Student: The target is the DprA winged helix domain-containing protein from unclassified Nitrospira: MREHKPITGQILESLQGSSECEFETLVTRLPQFTWLELNAEVSRLSRLGEITITRGVGTYTIKSTAVPH

The starting antibody Fv, numbered sequentially along each chain, is: VH: EVQLVQSGAEVKKPGSSVKVSCKASGGTFNDYALSWVRQAPGQGLEWMGGIFPFVQLANYAQKFQGRVTITADESTSTAYMELSSLRSEDTAVYYCARYGSDDDSALSWGQGTLVTVSS VL: NFMLTQPHSVSESPGKTVTISCTRSSGSIGSYGVYWYQQRPGSAPTTVIYRNSNRPSGVPDRFSGSIDSSSNSASLTISGLKTEDEADYYCQSSDVKKLILVFGGGTKLTVL

Predicted structure:
């Protein structure tokens, strides 16, 4: 098993389950991180295929790529 | 390591606009959100806004909403902050700062850009 | 919006310990990450504490951060004060519902 940074693990744990999560909702769930830090890690995780993002008007939504439901 | 190099000092007249650049090196540009912070002479730090380059999503402090535009150009690894309708109280040093999840690069600051607004 | 209130100045002798407070006006300080920045005269700020109590690489362990939920405040503590610690110190936190960052007003530390 590969270790995750604390921010990585908390993002992935927050996305457990089947529903999409708007970025603003993720920020509300993880207030110990700035939204700028969360944006940066979400970008990295998307590039690595760990999550999928869909851009909306003025926001974006996130879901885990790897979790079957 | 991350280096942020900003454009040079500017002298502007009231009512005009200024556009400050911030070139990032090191790391993948889109993996890091970037923030703009200013400091008027003898005053504290004031957050203006930030941008997430991956999705080109910018967010601004309410005080600057309508006057500030923050953009990023992935191809040149450069972020920009443009402030319009300049007033004398906009005289400040303008900093870019880069946020990330990595301890060593959690926040890196540019050298600052002095913008002077005078008649 | 909320405010972060810091003392305007603090002073202490070399070798001693100083604590700089940062009080949040609304919303729980403990629910939001607190960051601390050092700014020496004529220089850009540098980060000394991130997410309440973590030190970036290269920051001496005599710098520490803590949270006090009962007073709704954060603290930066600097032990074994050195003359090079003389600087302005800013706390920063966020309002996640509005996707904003807020800085405290800053504290001038004088080492006498």
């Amino acid at each position: 098993m590969r270790e995750h940074k604390p921010i990585t693990g908390q993002i992935l744990e927050s996305l457990q389950g089947s529903s999409e999560c708007e970025f603003e909702t993720l920020v509300t769930r993880l207030p110990q991180f700035t939204w700028l830090e969360l944006n940066a890690e979400v970008s990295r995780l998307s590039r690595l295929g760990e999550i999928t993002i869909t851009r909306g008007v003025g926001t974006y939504t996130i879901k885990s790529t790897a979790v079957p439901h | 390591e991350v280096q942020l190099v900003q454009s040079g000092a500017e002298v502007k007249k009231p009512g005009s606009s200024v556009k400050v650049s911030c070139k990032a090196s090191g790391g993948t540009f889109n993996d890091y959100a970037l923030s703009w912070v200013r400091q008027a002479p003898g005053q504290g730090l004031e957050w203006m806004g930030g941008i997430f380059p991956f999705v080109q999503l910018a967010n601004y402090a309410q005080k600057f909403q309508g006057r500030v535009t923050i953009t990023a150009d992935e191809s040149t690894s450069t972020a920009y902050m443009e402030l319009s309708s300049l007033r004398s109280e906009d005289t400040a040093v303008y900093y870019c700062a880069r946020y990330g999840s990595d301890d060593d690069s959690a926040l890196s600051w540019g050298q600052g850009t002095l913008v002077t607004v005078s008649s | 919006n909320f405010m972060l209130t810091q003392p305007h100045s603090v002073s202490e002798s070399p070798g001693k310990t100083v604590t700089i407070s940062c009080t949040r006006s609304s919303g729980s300080i403990g629910s939001y990450g607190v960051y601390w920045y050092q700014q020496r005269p004529g220089s850009a700020p540098t980060t000394v504490i991130y997410r309440n109590s973590n030190r970036p690489s290269g920051v001496p362990d005599r710098f520490s951060g803590s949270i006090d939920s009962s007073s709704n405040s954060a603290s930066l503590t600097i032990s074994g004060l050195k003359t090079e610690d003389e600087a302005d110190y800013y706390c920063q936190s966020s309002d996640v519902k509005k996707l904003i960052l807020v800085f405290g007003g800053g504290t001038k530390l004088t080492v006498l």

Tutor: Every structure and effect on binding here is computed rather than measured.

Student: Is the mutant with VH L107R and VL I100H predicted to bind less or more avidly than the start?

Tutor: About equally, so the start remains the baseline. It has no reliable binding position to compare with. In the mutant, VH Arg107 in CDR-H3 finds no lasting partner, and VL His100 in CDR-L3 only grazes target Trp35.

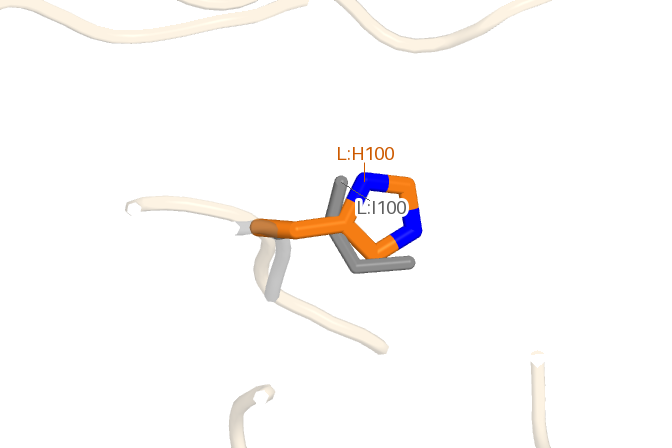
VL I100H, with the old binder overlaid on the new pose, is shown with the old side chain gray and the new orange; target residues, elsewhere blue, are too distant to draw. In every panel, a dashed line is a polar contact in that particular model; only those that persist from model to model count as bonds in the text.

Student: With VH D31Y, VH A33R and VL V96W, does the modelled antibody hold on as well as before?

Tutor: No, less well. These substitutions add bulk to CDR-H1 and CDR-L3, but neither design settles convincingly on the target, so contacts cannot explain the decline.

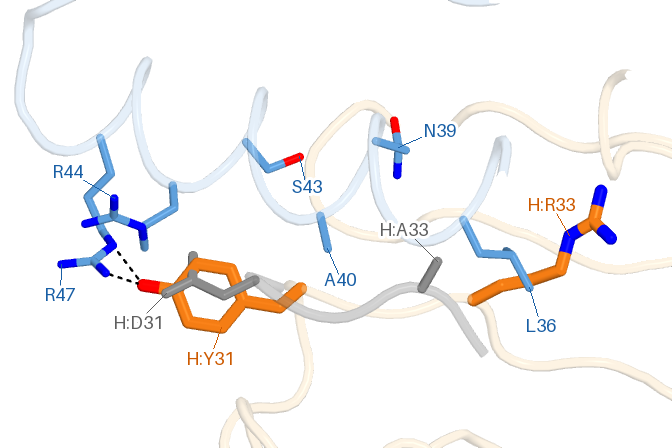
VH D31Y and A33R are shown with target Leu36, Asn39, Arg44 and Arg47.

Student: If built, would a mutant with VH F52N, VL G33A and VL S94D beat the baseline?

Tutor: Most likely, by a large predicted margin, and it becomes the baseline. A defined interface appears. VH Asn52 in CDR-H2 hydrogen-bonds to target Asn39 and Ser43, which a phenylalanine ring cannot do. VL Ala33 in CDR-L1 rests against target Phe33. VL Asp94 in CDR-L3 fits against target Thr34 and Trp35, hydrogen-bonding to the former and to the latter's backbone. These directional bonds plausibly fix the orientation, though no substitution earns the credit alone.

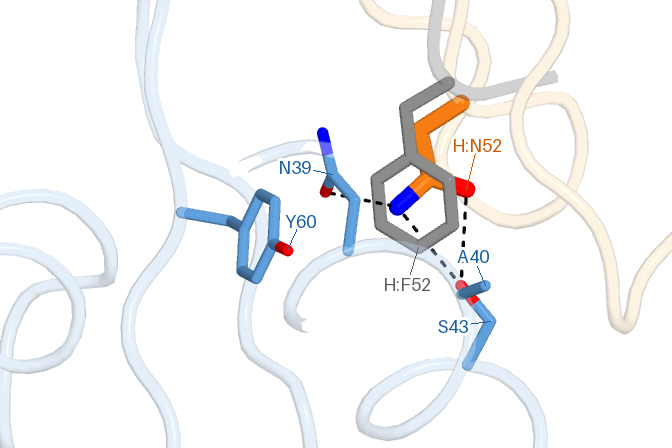
VH F52N is shown with target Asn39, Ala40, Ser43 and Tyr60.

Student: Tell me what VH L57I with VL I100T does to affinity.

Tutor: It raises predicted affinity, and both carry forward. VH Ile57 keeps leucine's contacts with target Gly58 and Thr59 and adds Tyr60, perhaps through its different branching. VL Thr100 preserves a hydrogen bond to target Trp35, made through the antibody's backbone. Their contributions cannot be separated.

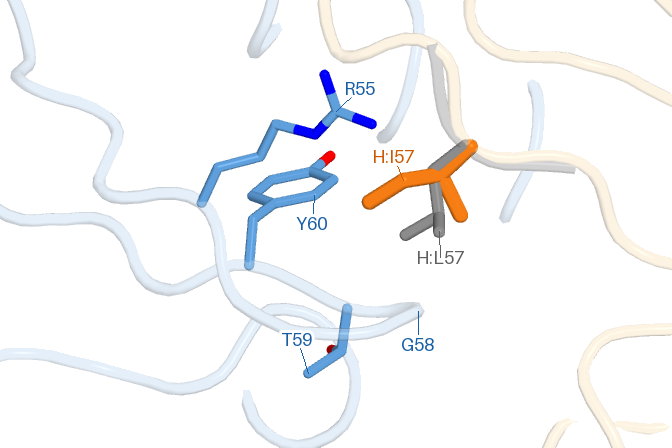
VH L57I is shown with target Arg55, Gly58, Thr59 and Tyr60.

Student: Does the mutant with VH N59I and Y99L bind less or more avidly?

Tutor: Far less avidly, by prediction. In the baseline, VH Asn59 lies against target Trp35, and VH Tyr99 in CDR-H3 against target Leu36. The mutant has no dependable placement, suggesting that this hydrophobic patch needs particular shapes as well as greasy side chains.

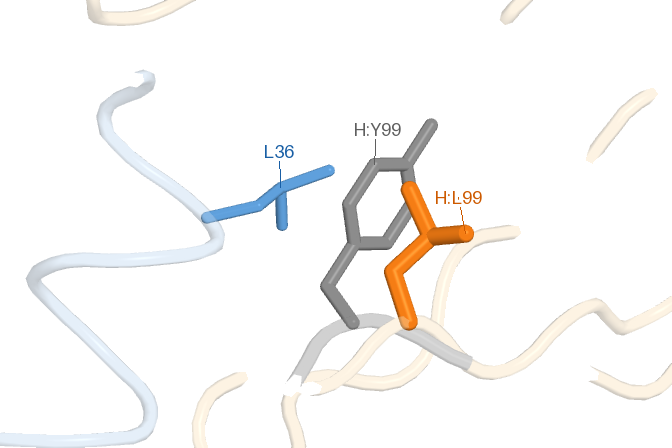
VH Y99L is shown with target Leu36.

Student: With VH I57M and VL V96L, does it still hold on as well?

Tutor: No, it is expected to hold less well. VH Met57 still meets target Gly58, Thr59 and Tyr60, and VL Leu96 still meets target Val27, so the longer side chains gain no partners. Elsewhere, VH Ser101 leaves target Ile7, and VH Asp102 loses its salt bridge to target Lys5, possibly reflecting a shifted fit.

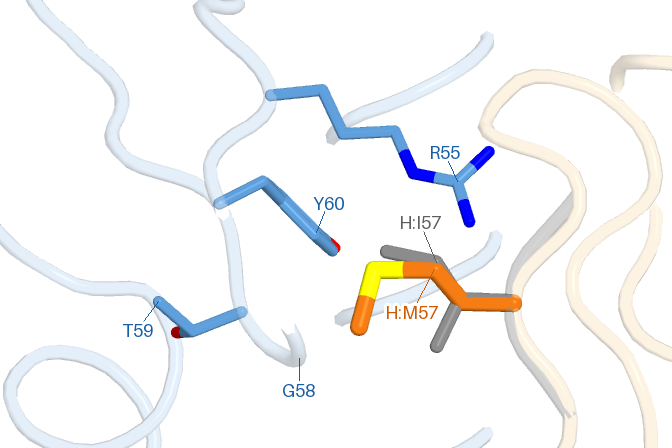
VH I57M is shown with target Gly58, Thr59 and Tyr60.

Student: Would VH N52Y alone beat the baseline?

Tutor: Probably not; it is predicted to fall far short. The small amide that bonds to target Asn39 and Ser43 is gone, and so is any clear binding position. Tyrosine can hydrogen-bond too, but its ring is probably too large for this polar spot.

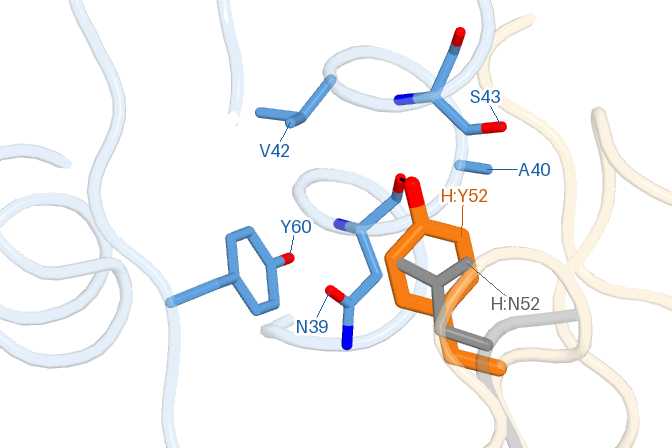
VH N52Y is shown with target Asn39, Val42, Ser43 and Tyr60.

Student: What do VH D31S, G100L and D104E do to affinity?

Tutor: They lower computed affinity sharply. VH Asp31 leans on target Arg44 and forms a salt bridge with Arg47, whereas serine offers only a hydrogen bond to Arg47. In CDR-H3, VH Leu100 loses glycine's faint contacts with target Glu37 and Ala40, and VH Glu104 merely brushes the surface. VH Ser101 also parts from target Ile7 and Glu41. Lost charge pairing and a disturbed loop could both contribute.

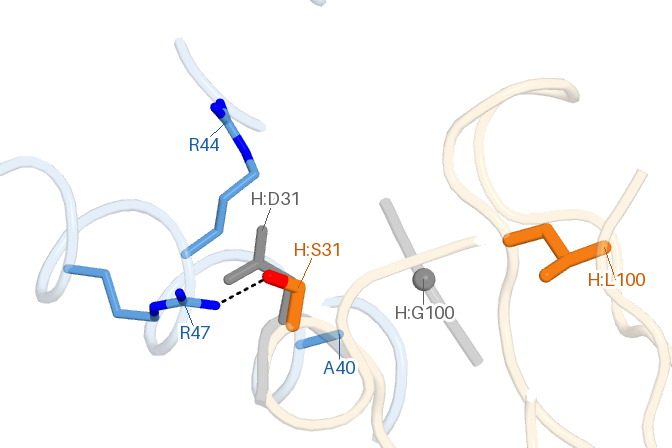
VH D31S and G100L are shown with target Ala40, Arg44 and Arg47.

Student: Is binding less or more avid with VH D31Q and V55L?

Tutor: Far less avid in the prediction, with no trustworthy placement left. VH Gln31 lacks the charge that pairs with target Arg47. VH Val55 nestles against target Ile53 and Tyr60 while its backbone bonds to target Arg55, an arrangement the longer leucine may upset. Either could be responsible.

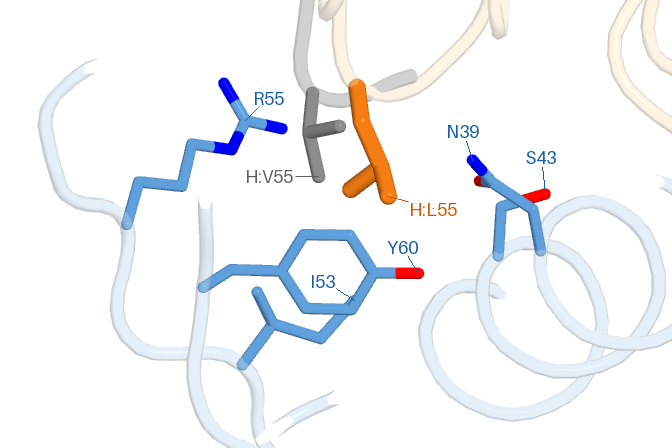
VH V55L is shown with target Ile53, Arg55 and Tyr60.

Student: Does the mutant with VH D103E, VL Q92N and VL V96F hold on as well as the baseline?

Tutor: No, its modelled hold is much weaker. VL Phe96 reaches beyond target Val27 to Thr28 and Pro31, but VL Ala33 loses a backbone hydrogen bond to that proline, and VL Leu101 leaves target Trp35. VL Asn92 gives up a glancing contact with target Thr34, while VH Glu103 just skims target Pro6. The ring may displace its neighbours, though its effect is not isolated.

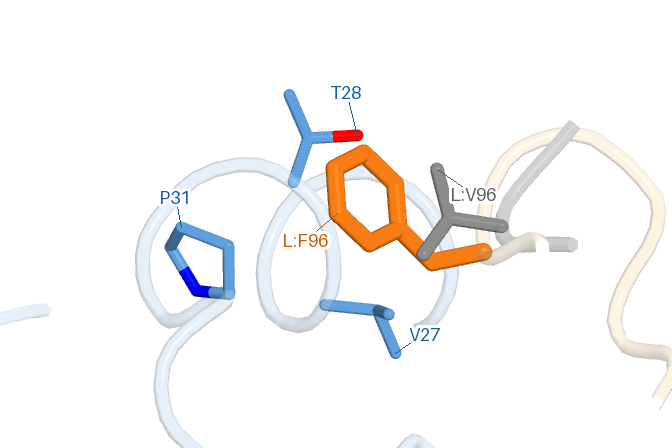
VL V96F is shown with target Val27, Thr28 and Pro31.

Student: Assuming VH V55A and I57S were built together, would they beat the baseline?

Tutor: Probably not; expected binding is far weaker. Both shortened residues lose steady contact, giving up target Ile53, Arg55 and Gly58 through Tyr60. VL picks up contacts with target Glu24, Gln32 and Thr34, but these apparently cannot replace the hydrophobic bulk in CDR-H2.

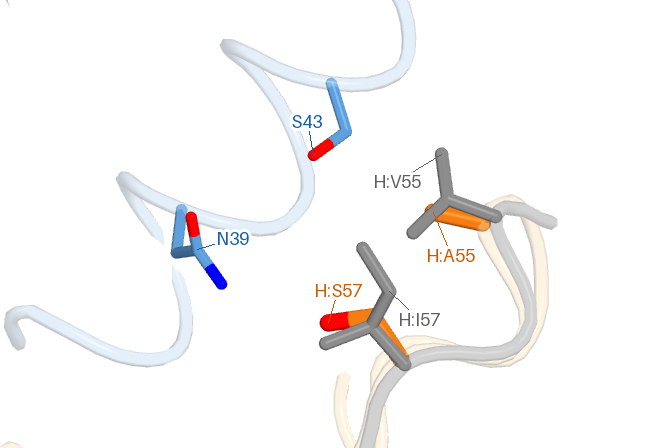
VH I57S and V55A are shown with target Asn39 and Ser43, the old binder overlaid on the new pose.

Student: Tell me what VH A33Y does to affinity.

Tutor: It raises predicted affinity, giving a new baseline. Alanine at this CDR-H1 position reaches only target Leu36, while tyrosine spans Trp35, Leu36 and Asn39. Broader coverage of that helix seems to outweigh two losses: the salt bridge from VH Asp102 to target Lys5, and VL Leu101's contact with target Trp35.

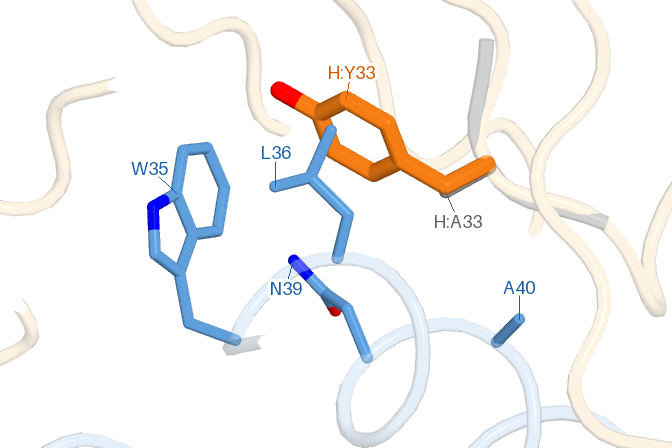
VH A33Y is shown with target Trp35, Leu36, Asn39 and Ala40.

Student: Does the VH D31Y mutant bind less or more avidly?

Tutor: Far less avidly, as computed. Tyrosine lies against target Arg44 and Arg47 but cannot form aspartate's salt bridge, and VH Thr28 loses touch with target Arg47. This lone substitution suggests that negative charge matters more here than covering surface.

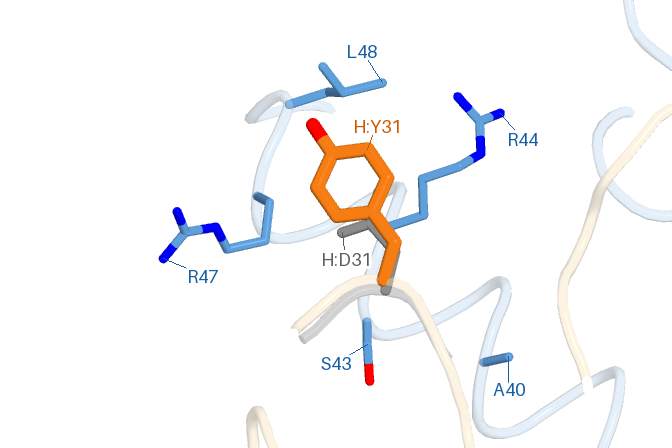
VH D31Y is shown with target Ser43, Arg44, Arg47 and Leu48.

Student: With VL R51E and L99W, does it hold on as well as before?

Tutor: No, it is predicted to hold far less well, and its position becomes uncertain. VL Arg51 in CDR-L2 rests on target Phe33 and forms a salt bridge with Glu37, which glutamate would probably repel. VL Leu99 fits against target Glu24 and Trp35, where tryptophan might be crowded. Either or both may matter.

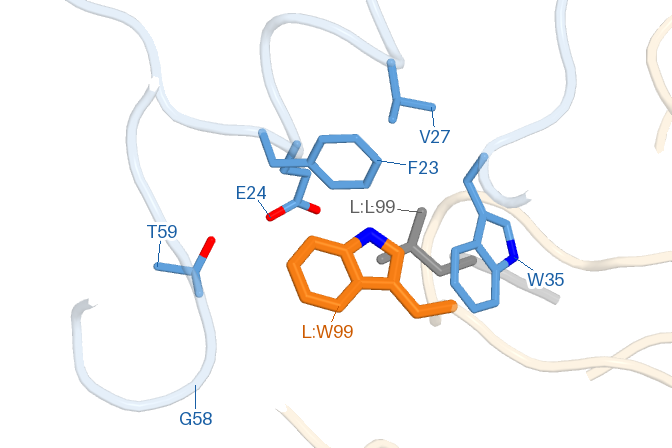
VL L99W is shown with target Phe23, Glu24, Val27 and Trp35.

Student: Would a mutant with VH T28Q and VL R51K beat the baseline?

Tutor: Probably not; its modelled binding falls far short. VL Lys51 stays positive and touches target Glu37, yet loses the salt bridge and the contact with target Phe33, perhaps for want of arginine's broad, flat tip. VH Gln28 only grazes target Arg47, where threonine sits closely. Despite gains elsewhere, VH Trp47 and Asn59 also leave target Trp35, and VH Tyr33 leaves target Asn39.

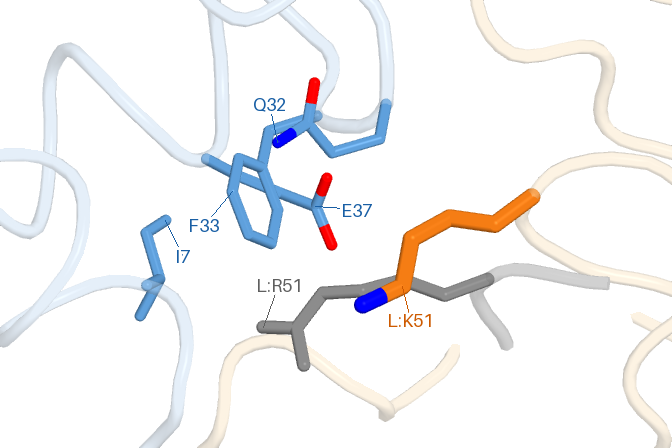
VL R51K is shown with target Ile7, Gln32, Phe33 and Glu37.

Student: Which design comes out best overall?

Tutor: The one carrying VH A33Y, F52N and L57I with VL G33A, S94D and I100T. It has a confidently modelled interface and is predicted to bind far better than the start: VH: EVQLVQSGAEVKKPGSSVKVSCKASGGTFNDYYLSWVRQAPGQGLEWMGGINPFVQIANYAQKFQGRVTITADESTSTAYMELSSLRSEDTAVYYCARYGSDDDSALSWGQGTLVTVSS VL: NFMLTQPHSVSESPGKTVTISCTRSSGSIGSYAVYWYQQRPGSAPTTVIYRNSNRPSGVPDRFSGSIDSSSNSASLTISGLKTEDEADYYCQSDDVKKLTLVFGGGTKLTVL

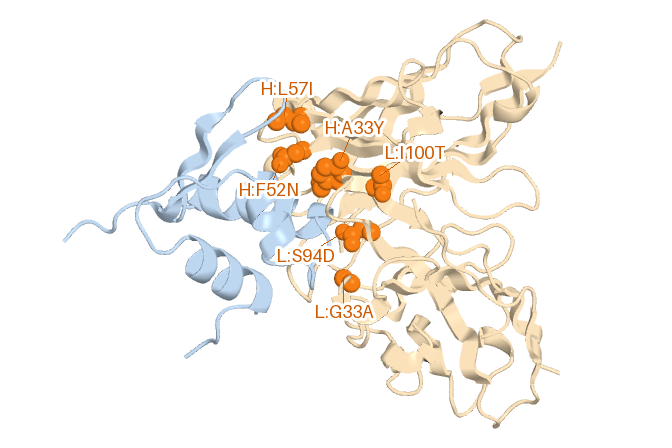
The final complex shows the target in pale blue and the binder in pale orange, with side chains that differ from the start as orange spheres.

Student: What does this target want from a binder?

Tutor: The predictions favor close coverage of the target helix around Trp35, Leu36 and Asn39, with tyrosine at VH 33, supported by VH Trp47, Asn59 and Tyr99. They favor compact hydrogen-bonding side chains beside it: VH Asn52 for target Asn39 and Ser43, and VL Asp94 for target Thr34. Matched charges flank these, with VH Asp31 facing target Arg47 and VL Arg51 facing target Glu37. Branched hydrophobic residues at VH 55 and 57 suit the target's Ile53 to Tyr60 stretch, while VL Ala33 and Val96 meet target Phe33 and Val27.

The clearest things to avoid are a bulky ring at VH 52 and losing the acid at VH 31. On the less direct evidence of combined substitutions, the predictions also favor keeping arginine at VL 51, neither shrinking nor lengthening VH 55 and 57, and not enlarging VL 96.